Interviewer: The target is the type I-E CRISPR-associated protein Cse2/CasB from Beijerinckiaceae.

Target sequence: MTQLDAPEQTASPEEERGIGFALVNEVRGLLNAERRGDLAELRRLDPDQPQAPAFFRILARVAPEAGVESMRRYAHYLRILALNPDALSNDRLGAVMAAAGLSESRVQRMLTARGESLHDQLRLIARRLANAGNVPWSGFRDLLLTTDEDKVERKRMMIARDYWRALDRQQSQS

Starting minibinder: SSEFYDFFEKQINKFNKPLSEKTKRKLKRLQKIFYEDYKEGGLTDQLKKEMSLEVADVIRMDK

Computed backbone of the complex, before any changes:
């Protein structure tokens, strides 16, 4: 009987987007409440062992049924969101990377990275964008929380289009 | 290129502690990423700052 097998624990695409938005709101809430210690805990998360009370308090509200694999993805996302919560924006990641002056090589390396390499690339890019004052949360959500391989590849293509379109406009106007 | 590896090792050595194999693997991946940046633009002040911050983050997670 198929019910003896554990059901898939991953959220649907709509649930993934909703969880992503809720995680952004939790981080903004910590900022607004001046919970600097909690934000520091999130920035320092080890996604392989996310033993921070602030992390588990957020999960209890946002995704109380999350399995281990989902928790790892959420930790990767939260540690990015907490870098500079005041700079979180609805802007498109590709355009923001172009505006921040990320090289074609750096963006290409991010777009081709998978697994732990992707997490490394996203953390580094996120820190640079946080320092530049604009962290486009939806692009990081799309790359970290999307479990459907076809959907995440489409997200990569759209980020690439936005980056190179913005880069072309910069060079054409200089 | 020896200036890049010397600087990277200096960031690790600031902590003066033994590192787990997991942390060594993370640092090796990080080094490869920064080396590509070094090849593009040299050992700039911005790259030094990024390397210092990211190496510290990785080592402080090590238990």
């Amino acid at each position: 009987m198929t019910q003896l097998d554990a059901p898939e624990q991953t959220a649907s695409p709509e649930e993934e987007r909703g969880i992503g938005f809720a995680l952004v709101n939790e981080v903004r809430g910590l900022l607004n409440a001046e919970r600097r210690g909690d934000l520091a805990e999130l920035r320092r998360l080890d996604p392989d062992q996310p033993q921070a009370p602030a992390f588990f308090r957020i999960l209890a509200r946002v995704a109380p049924e999350a399995g281990v694999e989902s928790m790892r993805r959420y930790a990767h996302y939260l540690r990015i969101l907490a870098l500079n919560p005041d700079a979180l924006s609805n802007d498109r990641l590709g355009a923001v990377m172009a505006a921040a002056g990320l090289s074609e090589s750096r963006v290409q390396r991010m777009l081709t990275a998978r697994g732990e390499s992707l997490h490394d690339q996203l953390r580094l890019i996120a820190r640079r964008l946080a320092n530049a004052g604009n962290v486009p949360w939806s692009g990081f959500r799309d790359l970290l929380l999307t479990t459907d391989e076809d959907k995440v590849e489409r997200k990569r293509m759209m980020i690439a289009r936005d980056y190179w379109r913005a880069l072309d406009r910069q060079q054409s106007q200089s | 290129s020896s200036e890049f590896y010397d600087f990277f090792e200096k960031q690790i050595n600031k902590f003066n502690k033994p590192l787990s194999e997991k942390t060594k693997r993370k640092l090796k991946r990080l080094q490869k990423i920064f080396y590509e940046d070094y090849k593009e633009g040299g050992l700039t002040d911005q790259l030094k700052k990024e390397m210092s911050l990211e190496v510290a983050d990785v080592i402080r997670m090590d238990k």

Designer: Every structure and binding outcome here comes from computational prediction, not measurement.

Interviewer: Does R29T reduce the binder's affinity for the target?

Designer: Yes, it is predicted to. R29, on the binder's second helix, forms salt bridges with the target's E116 and D120. Threonine is short and uncharged and only grazes D120, so the lost charge pairing probably explains the drop. We keep R29.

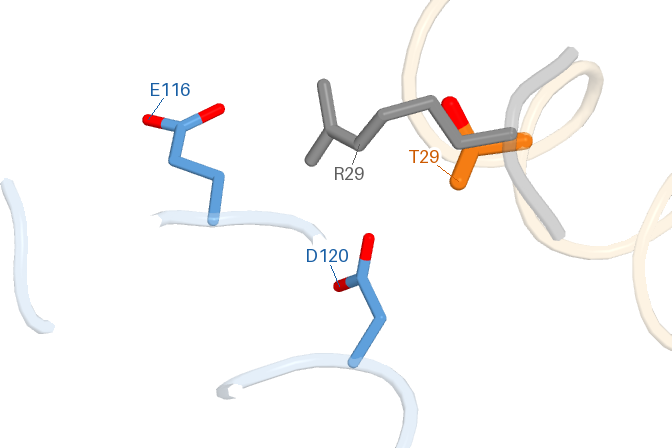
R29T near the target's E116 and D120, with the old side chain gray, the new one orange and target residues blue. Each close-up shows one of several predicted models, with close polar atoms joined by dashes; a bond that most other predictions lack is treated as absent in the text.

Interviewer: Does the I59V/M61Q variant lose or gain affinity relative to the starting design?

Designer: Neither, in the prediction. Both sit on the binder's third helix, where position 59 makes no steady target contact either way. Q61 rests against the target's D46, as methionine does, and adds hydrogen bonds to the backbone of R44 and L45. However, the binder's E40 loses its salt bridge with the target's R109. Neither replacement stays.

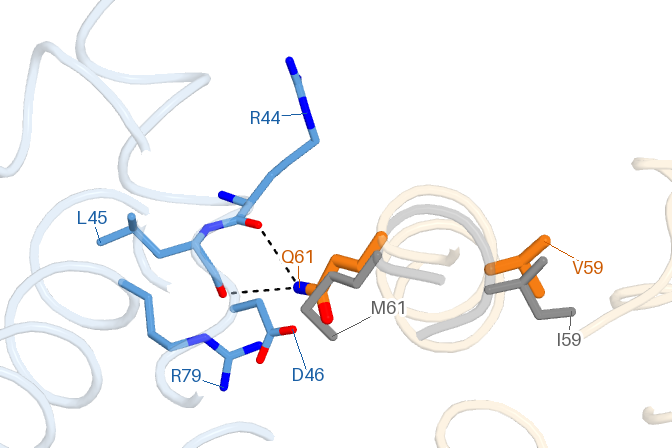
I59V/M61Q, with the target's R44, L45, D46 and R79.

Interviewer: If the binder acquires E54Q, which way does binding move?

Designer: Sharply downward, by prediction. E54, on the third helix, lies against the target's L124 and forms a salt bridge with R127. Glutamine keeps the shape but drops the charge, and no reliable bound structure emerges. That suggests the charge is essential, so E54 stays.

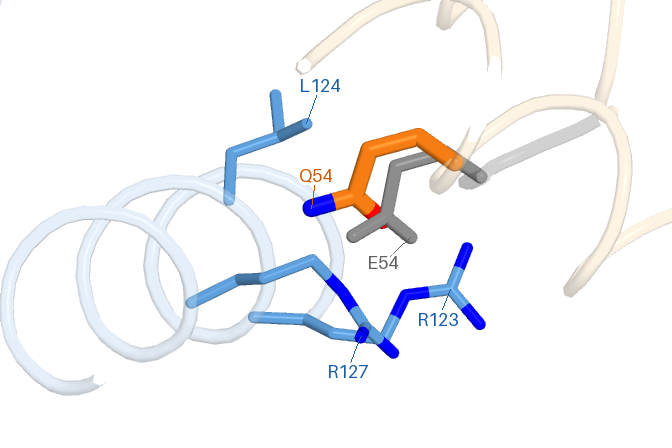
E54Q, with the target's R123, L124 and R127.

Interviewer: Is E54R a stronger or weaker binder than the best design so far?

Designer: Far weaker in the model, again without a trustworthy complex. Arginine would put a positive charge near the target's R123 and R127. Since neutral glutamine also fares badly, losing the acid may be explanation enough.

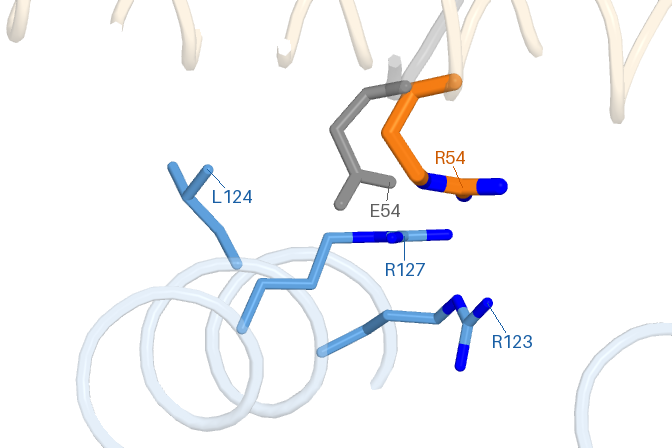
E54R, with the target's R123, L124 and R127.

Interviewer: Does L53P make this a better or a worse binder?

Designer: A much worse one, the prediction says. The binder's L53 leans on the target's R127, and with proline the binder finds no convincing placement. Proline lacks a backbone amide hydrogen and probably disrupts the third helix right beside E54. We keep leucine.

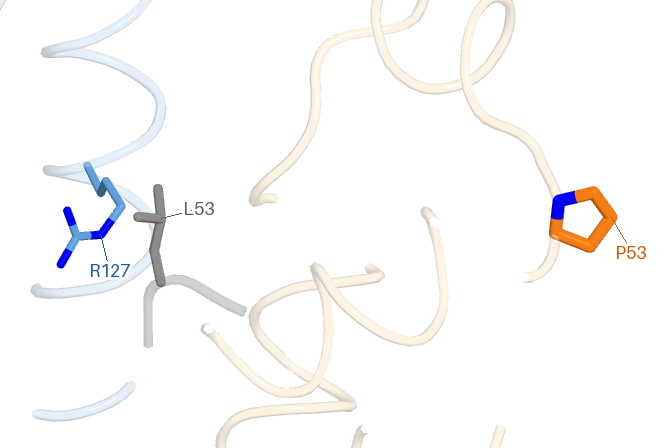
L53P, laid onto the earlier design's pose, with the target's R127.

Interviewer: Does K22L/M61F reduce affinity?

Designer: No, predicted affinity stays about level. On the second helix, leucine gives up K22's salt bridges with the target's D46 and D48, though the binder's K26 picks up D48. F61 spreads across the target's R44, L45 and D46. Meanwhile the binder's R60 comes close to the like-charged R44, and its E40 loses a hydrogen bond to the target's S105. Gains and losses may cancel, and neither replacement is kept.

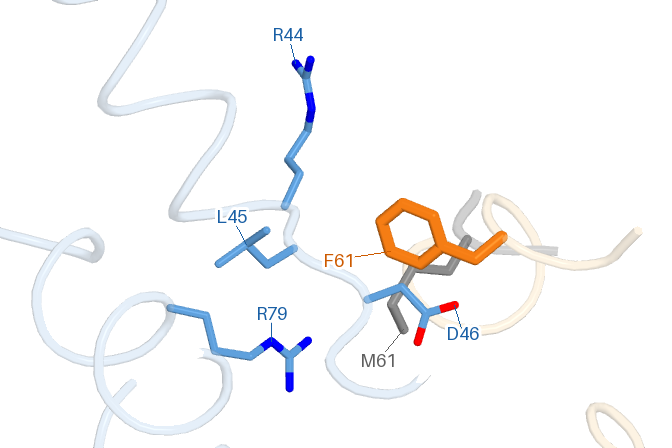
M61F, with the target's R44, L45, D46 and R79.

Interviewer: Does D57E lose or gain affinity?

Designer: It gains predicted affinity. D57, on the third helix, pairs with the target's R123 and R127. The longer glutamate keeps those salt bridges and also reaches R79, which plausibly helps in this setting, even though the binder's L53 loosens from R127 and its R60 sits near the target's R44. This becomes the best design so far.

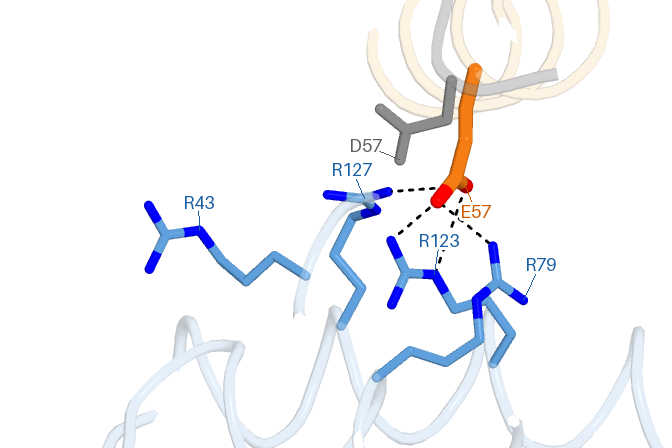
D57E, with the target's R43, R79, R123 and R127.

Interviewer: Suppose that design acquires E57G. Where does binding go?

Designer: Downward, most likely. With glycine, the modelled salt bridges to the target's R79, R123 and R127 disappear, and nothing replaces them. Glycine may also destabilize the helix. E57 stays.

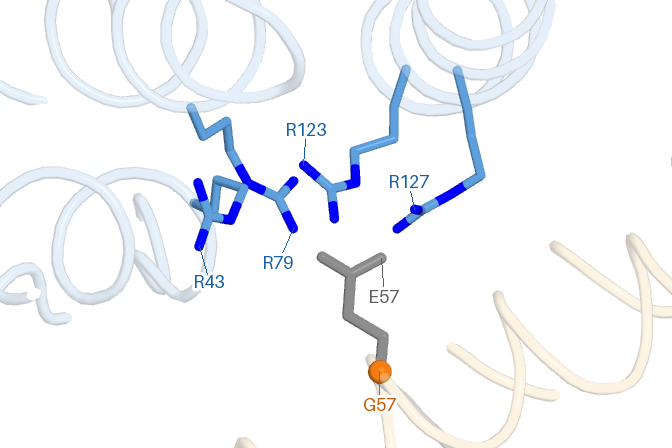
E57G, with the target's R43, R79, R123 and R127.

Interviewer: Is R29Q stronger or weaker than the best design so far?

Designer: Much weaker, as computed, with no dependable bound arrangement. Glutamine can hydrogen bond but cannot supply arginine's salt bridges to the target's E116 and D120. Together with threonine, it suggests this spot needs a positive charge, so R29 remains.

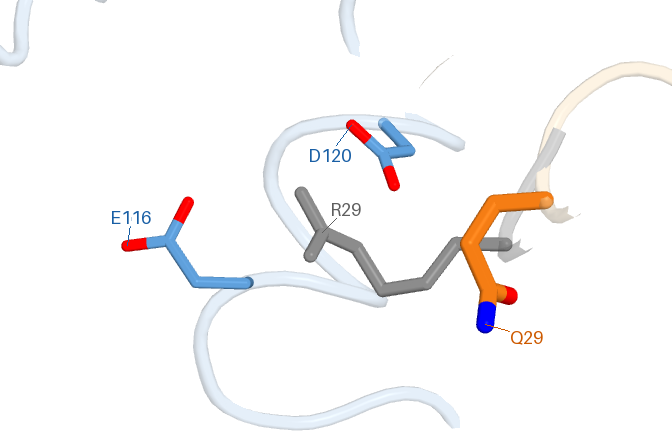
R29Q, with the target's E116 and D120.

Interviewer: Would you call K26Y a better or a worse binder?

Designer: Worse, by prediction. K26, on the second helix, pairs with the target's D46 and D48, whereas tyrosine settles against R123. The binder's E57 then loses its salt bridges with R79 and R123. New packing by E57 on the target's R127 and by M61 on its R44 apparently cannot compensate. We keep lysine.

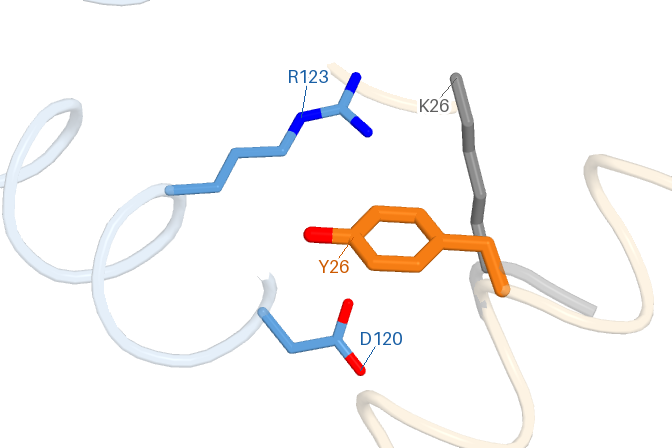
K26Y, with the old binder laid onto the new pose and the target's D120 and R123 drawn.

Interviewer: Does R60K reduce affinity?

Designer: No, it leaves the modelled affinity much as it is. R60, on the third helix, touches the target's R44, bringing like charges together. Lysine is still positive and makes no lasting contact, so it may shed some repulsion and the packing together. It isn't carried forward.

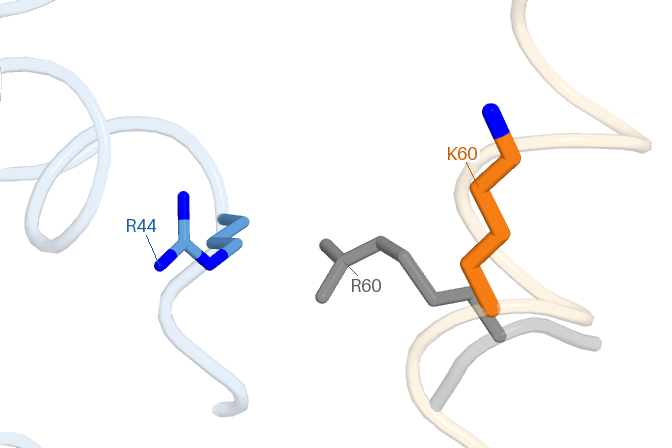
R60K, with the target's R44.

Interviewer: With I33H, is affinity lost or gained?

Designer: Lost, the model says. I33, on the second helix, nestles against the target's D120, Q121 and L124, and its backbone hydrogen bonds to R109. Histidine keeps the packing and hydrogen bonds to D120 and Q121, but the R109 bond goes, as does the binder's R60 contact with the target's R44. A polar ring may suit the greasy surface of L124 less well. Isoleucine stays.

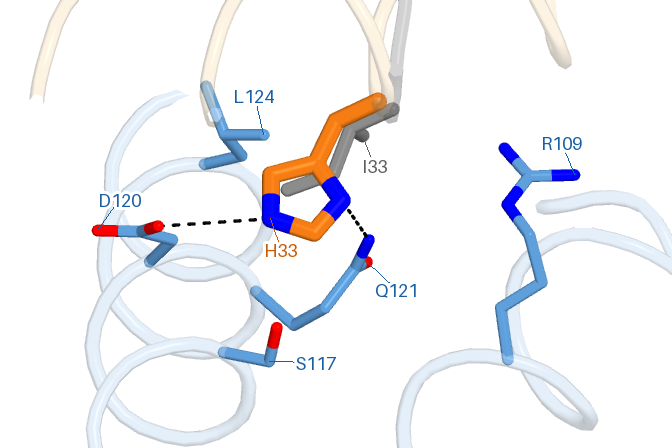
I33H, with the target's R109, S117, D120, Q121 and L124.

Interviewer: If the binder takes on L53D, which direction does binding move?

Designer: Downward, in the prediction. Leucine and aspartate both only brush the target's R127, so the contacts don't explain it. Aspartate forms no salt bridge there and is a poorer helix former, which may be the cost. We leave it out.

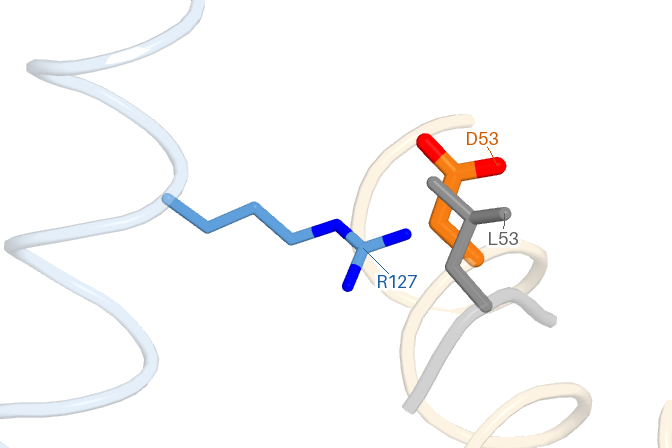
L53D, with the target's R127.

Interviewer: Is E57D/R60Q stronger or weaker than the best design so far?

Designer: Stronger, as predicted, and both replacements carry forward. Q60 hydrogen bonds to the target's R44, where arginine set like charges together. D57 gives up R79 but forms salt bridges with R43 and R44 as well as R123 and R127. The binder's Q46 and E50 gain contacts with the target's R128 and R127 respectively, while its K22 stops packing on D48 and its I33 loses the bond to R109.

This round alone can't separate the replacements. But D57 is the original residue, so this design differs from the start only by R60Q and is predicted to beat it. Removing the positive charge plausibly lets R44 pair with the aspartate.

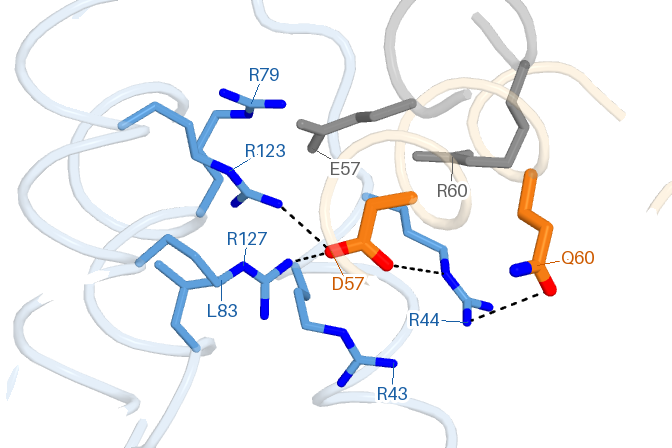
E57D/R60Q, with the target's R43, R44, R79, L83, R123 and R127.

Interviewer: Does E36N turn it into a better or a worse binder?

Designer: A far worse one, computationally. On the second helix, glutamate and asparagine both touch the target's R109. Yet the binder's E40 loses its salt bridge to R109, and its Q46 and E50 lose their new hydrogen bond and packing. Less negative charge near R109 may matter, though the contacts don't fully explain so large a fall. E36 stays.

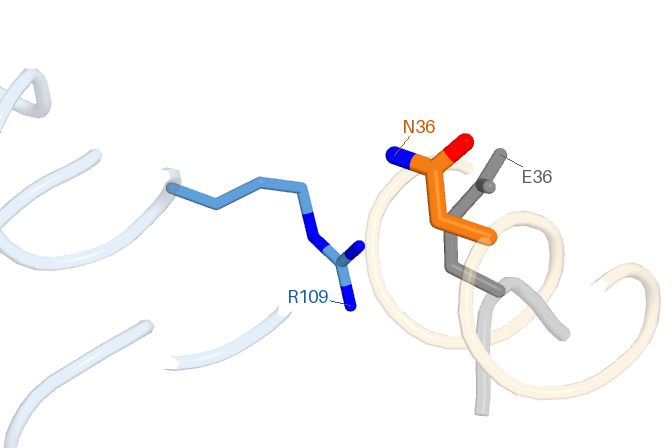
E36N, with the target's R109.

Interviewer: Does L53Q reduce affinity?

Designer: No, it raises predicted affinity. Glutamine lies against the target's R127 as leucine does and adds a hydrogen bond to N131. The binder's Q46 loses its hydrogen bond to the target's R128, and D57 packs less on R43. Unlike proline or aspartate, glutamine suits a helix and has the reach for N131, which probably explains the gain. This is now the best design so far.

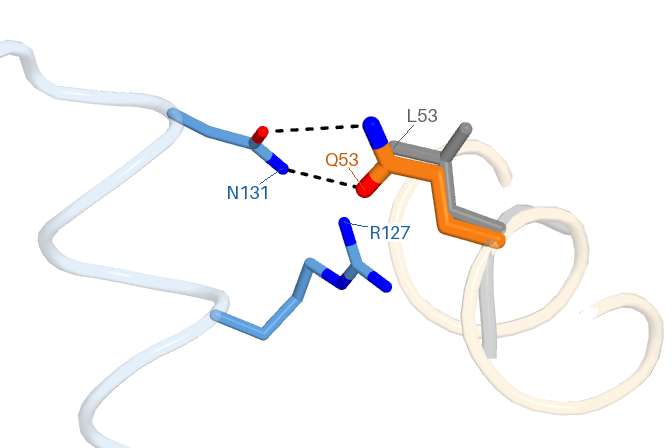
L53Q, with the target's R127 and N131.

Interviewer: Does E50L/D57E lose or gain affinity against that design?

Designer: It loses affinity in the model. On the third helix, L50 still lies against the target's R127 and R128 but cannot form E50's salt bridge with R128. E57 keeps salt bridges to R44, R123 and R127 but misses R43. The binder's Q46 and K49 also come away from the target's R128 and N131. D57E helps in an earlier setting, and here neither replacement can be blamed alone. Both are dropped.

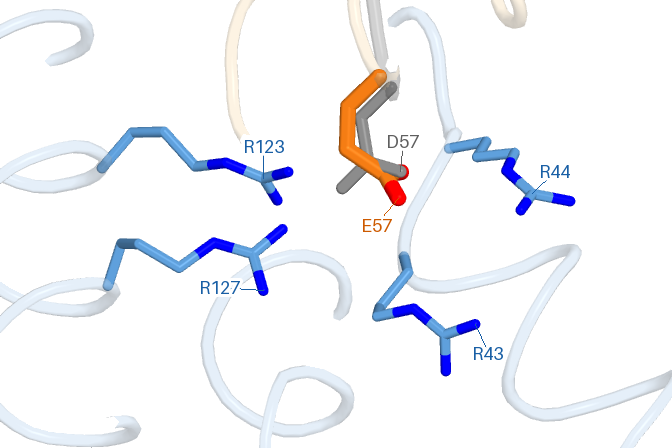
D57E, with the target's R43, R44, R123 and R127.

Interviewer: Which design comes out best overall?

Designer: The starting design with L53Q/R60Q. It is predicted to bind far better than the start, with a confidently modelled interface.

Final sequence: SSEFYDFFEKQINKFNKPLSEKTKRKLKRLQKIFYEDYKEGGLTDQLKKEMSQEVADVIQMDK

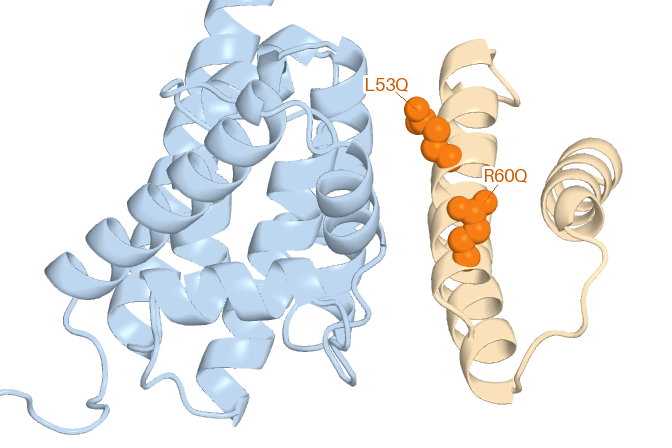
The whole final complex, with the target pale blue, the binder pale orange and side chains that differ from the start as orange spheres.

Interviewer: What does this target want from a binder?

Designer: The predictions favor acids facing its arginines: the binder's E54 against R123 and R127, and an acid at 57, with aspartate also reaching R43 and R44 when Q60 is present. They favor keeping the binder's E36 beside R109 too. The binder's D37, E40 and E50 add salt bridges among the target's R106, R109 and R128, though none is tested alone.

The target's acidic spots call for positive partners, with the binder's R29 at D120 and K26 at D46. The binder's hydrophobic L30, I33 and F34 cover the target's L124, while neutral glutamines at 53 and 60 hydrogen bond to N131 and R44.

The predictions argue against removing the charge at binder positions 26, 29, 36, 54 or 57, keeping a positive charge at 60, or putting histidine at 33 or proline or aspartate at 53. Extra hydrogen bonds alone, as with histidine at 33, do not guarantee a predicted gain.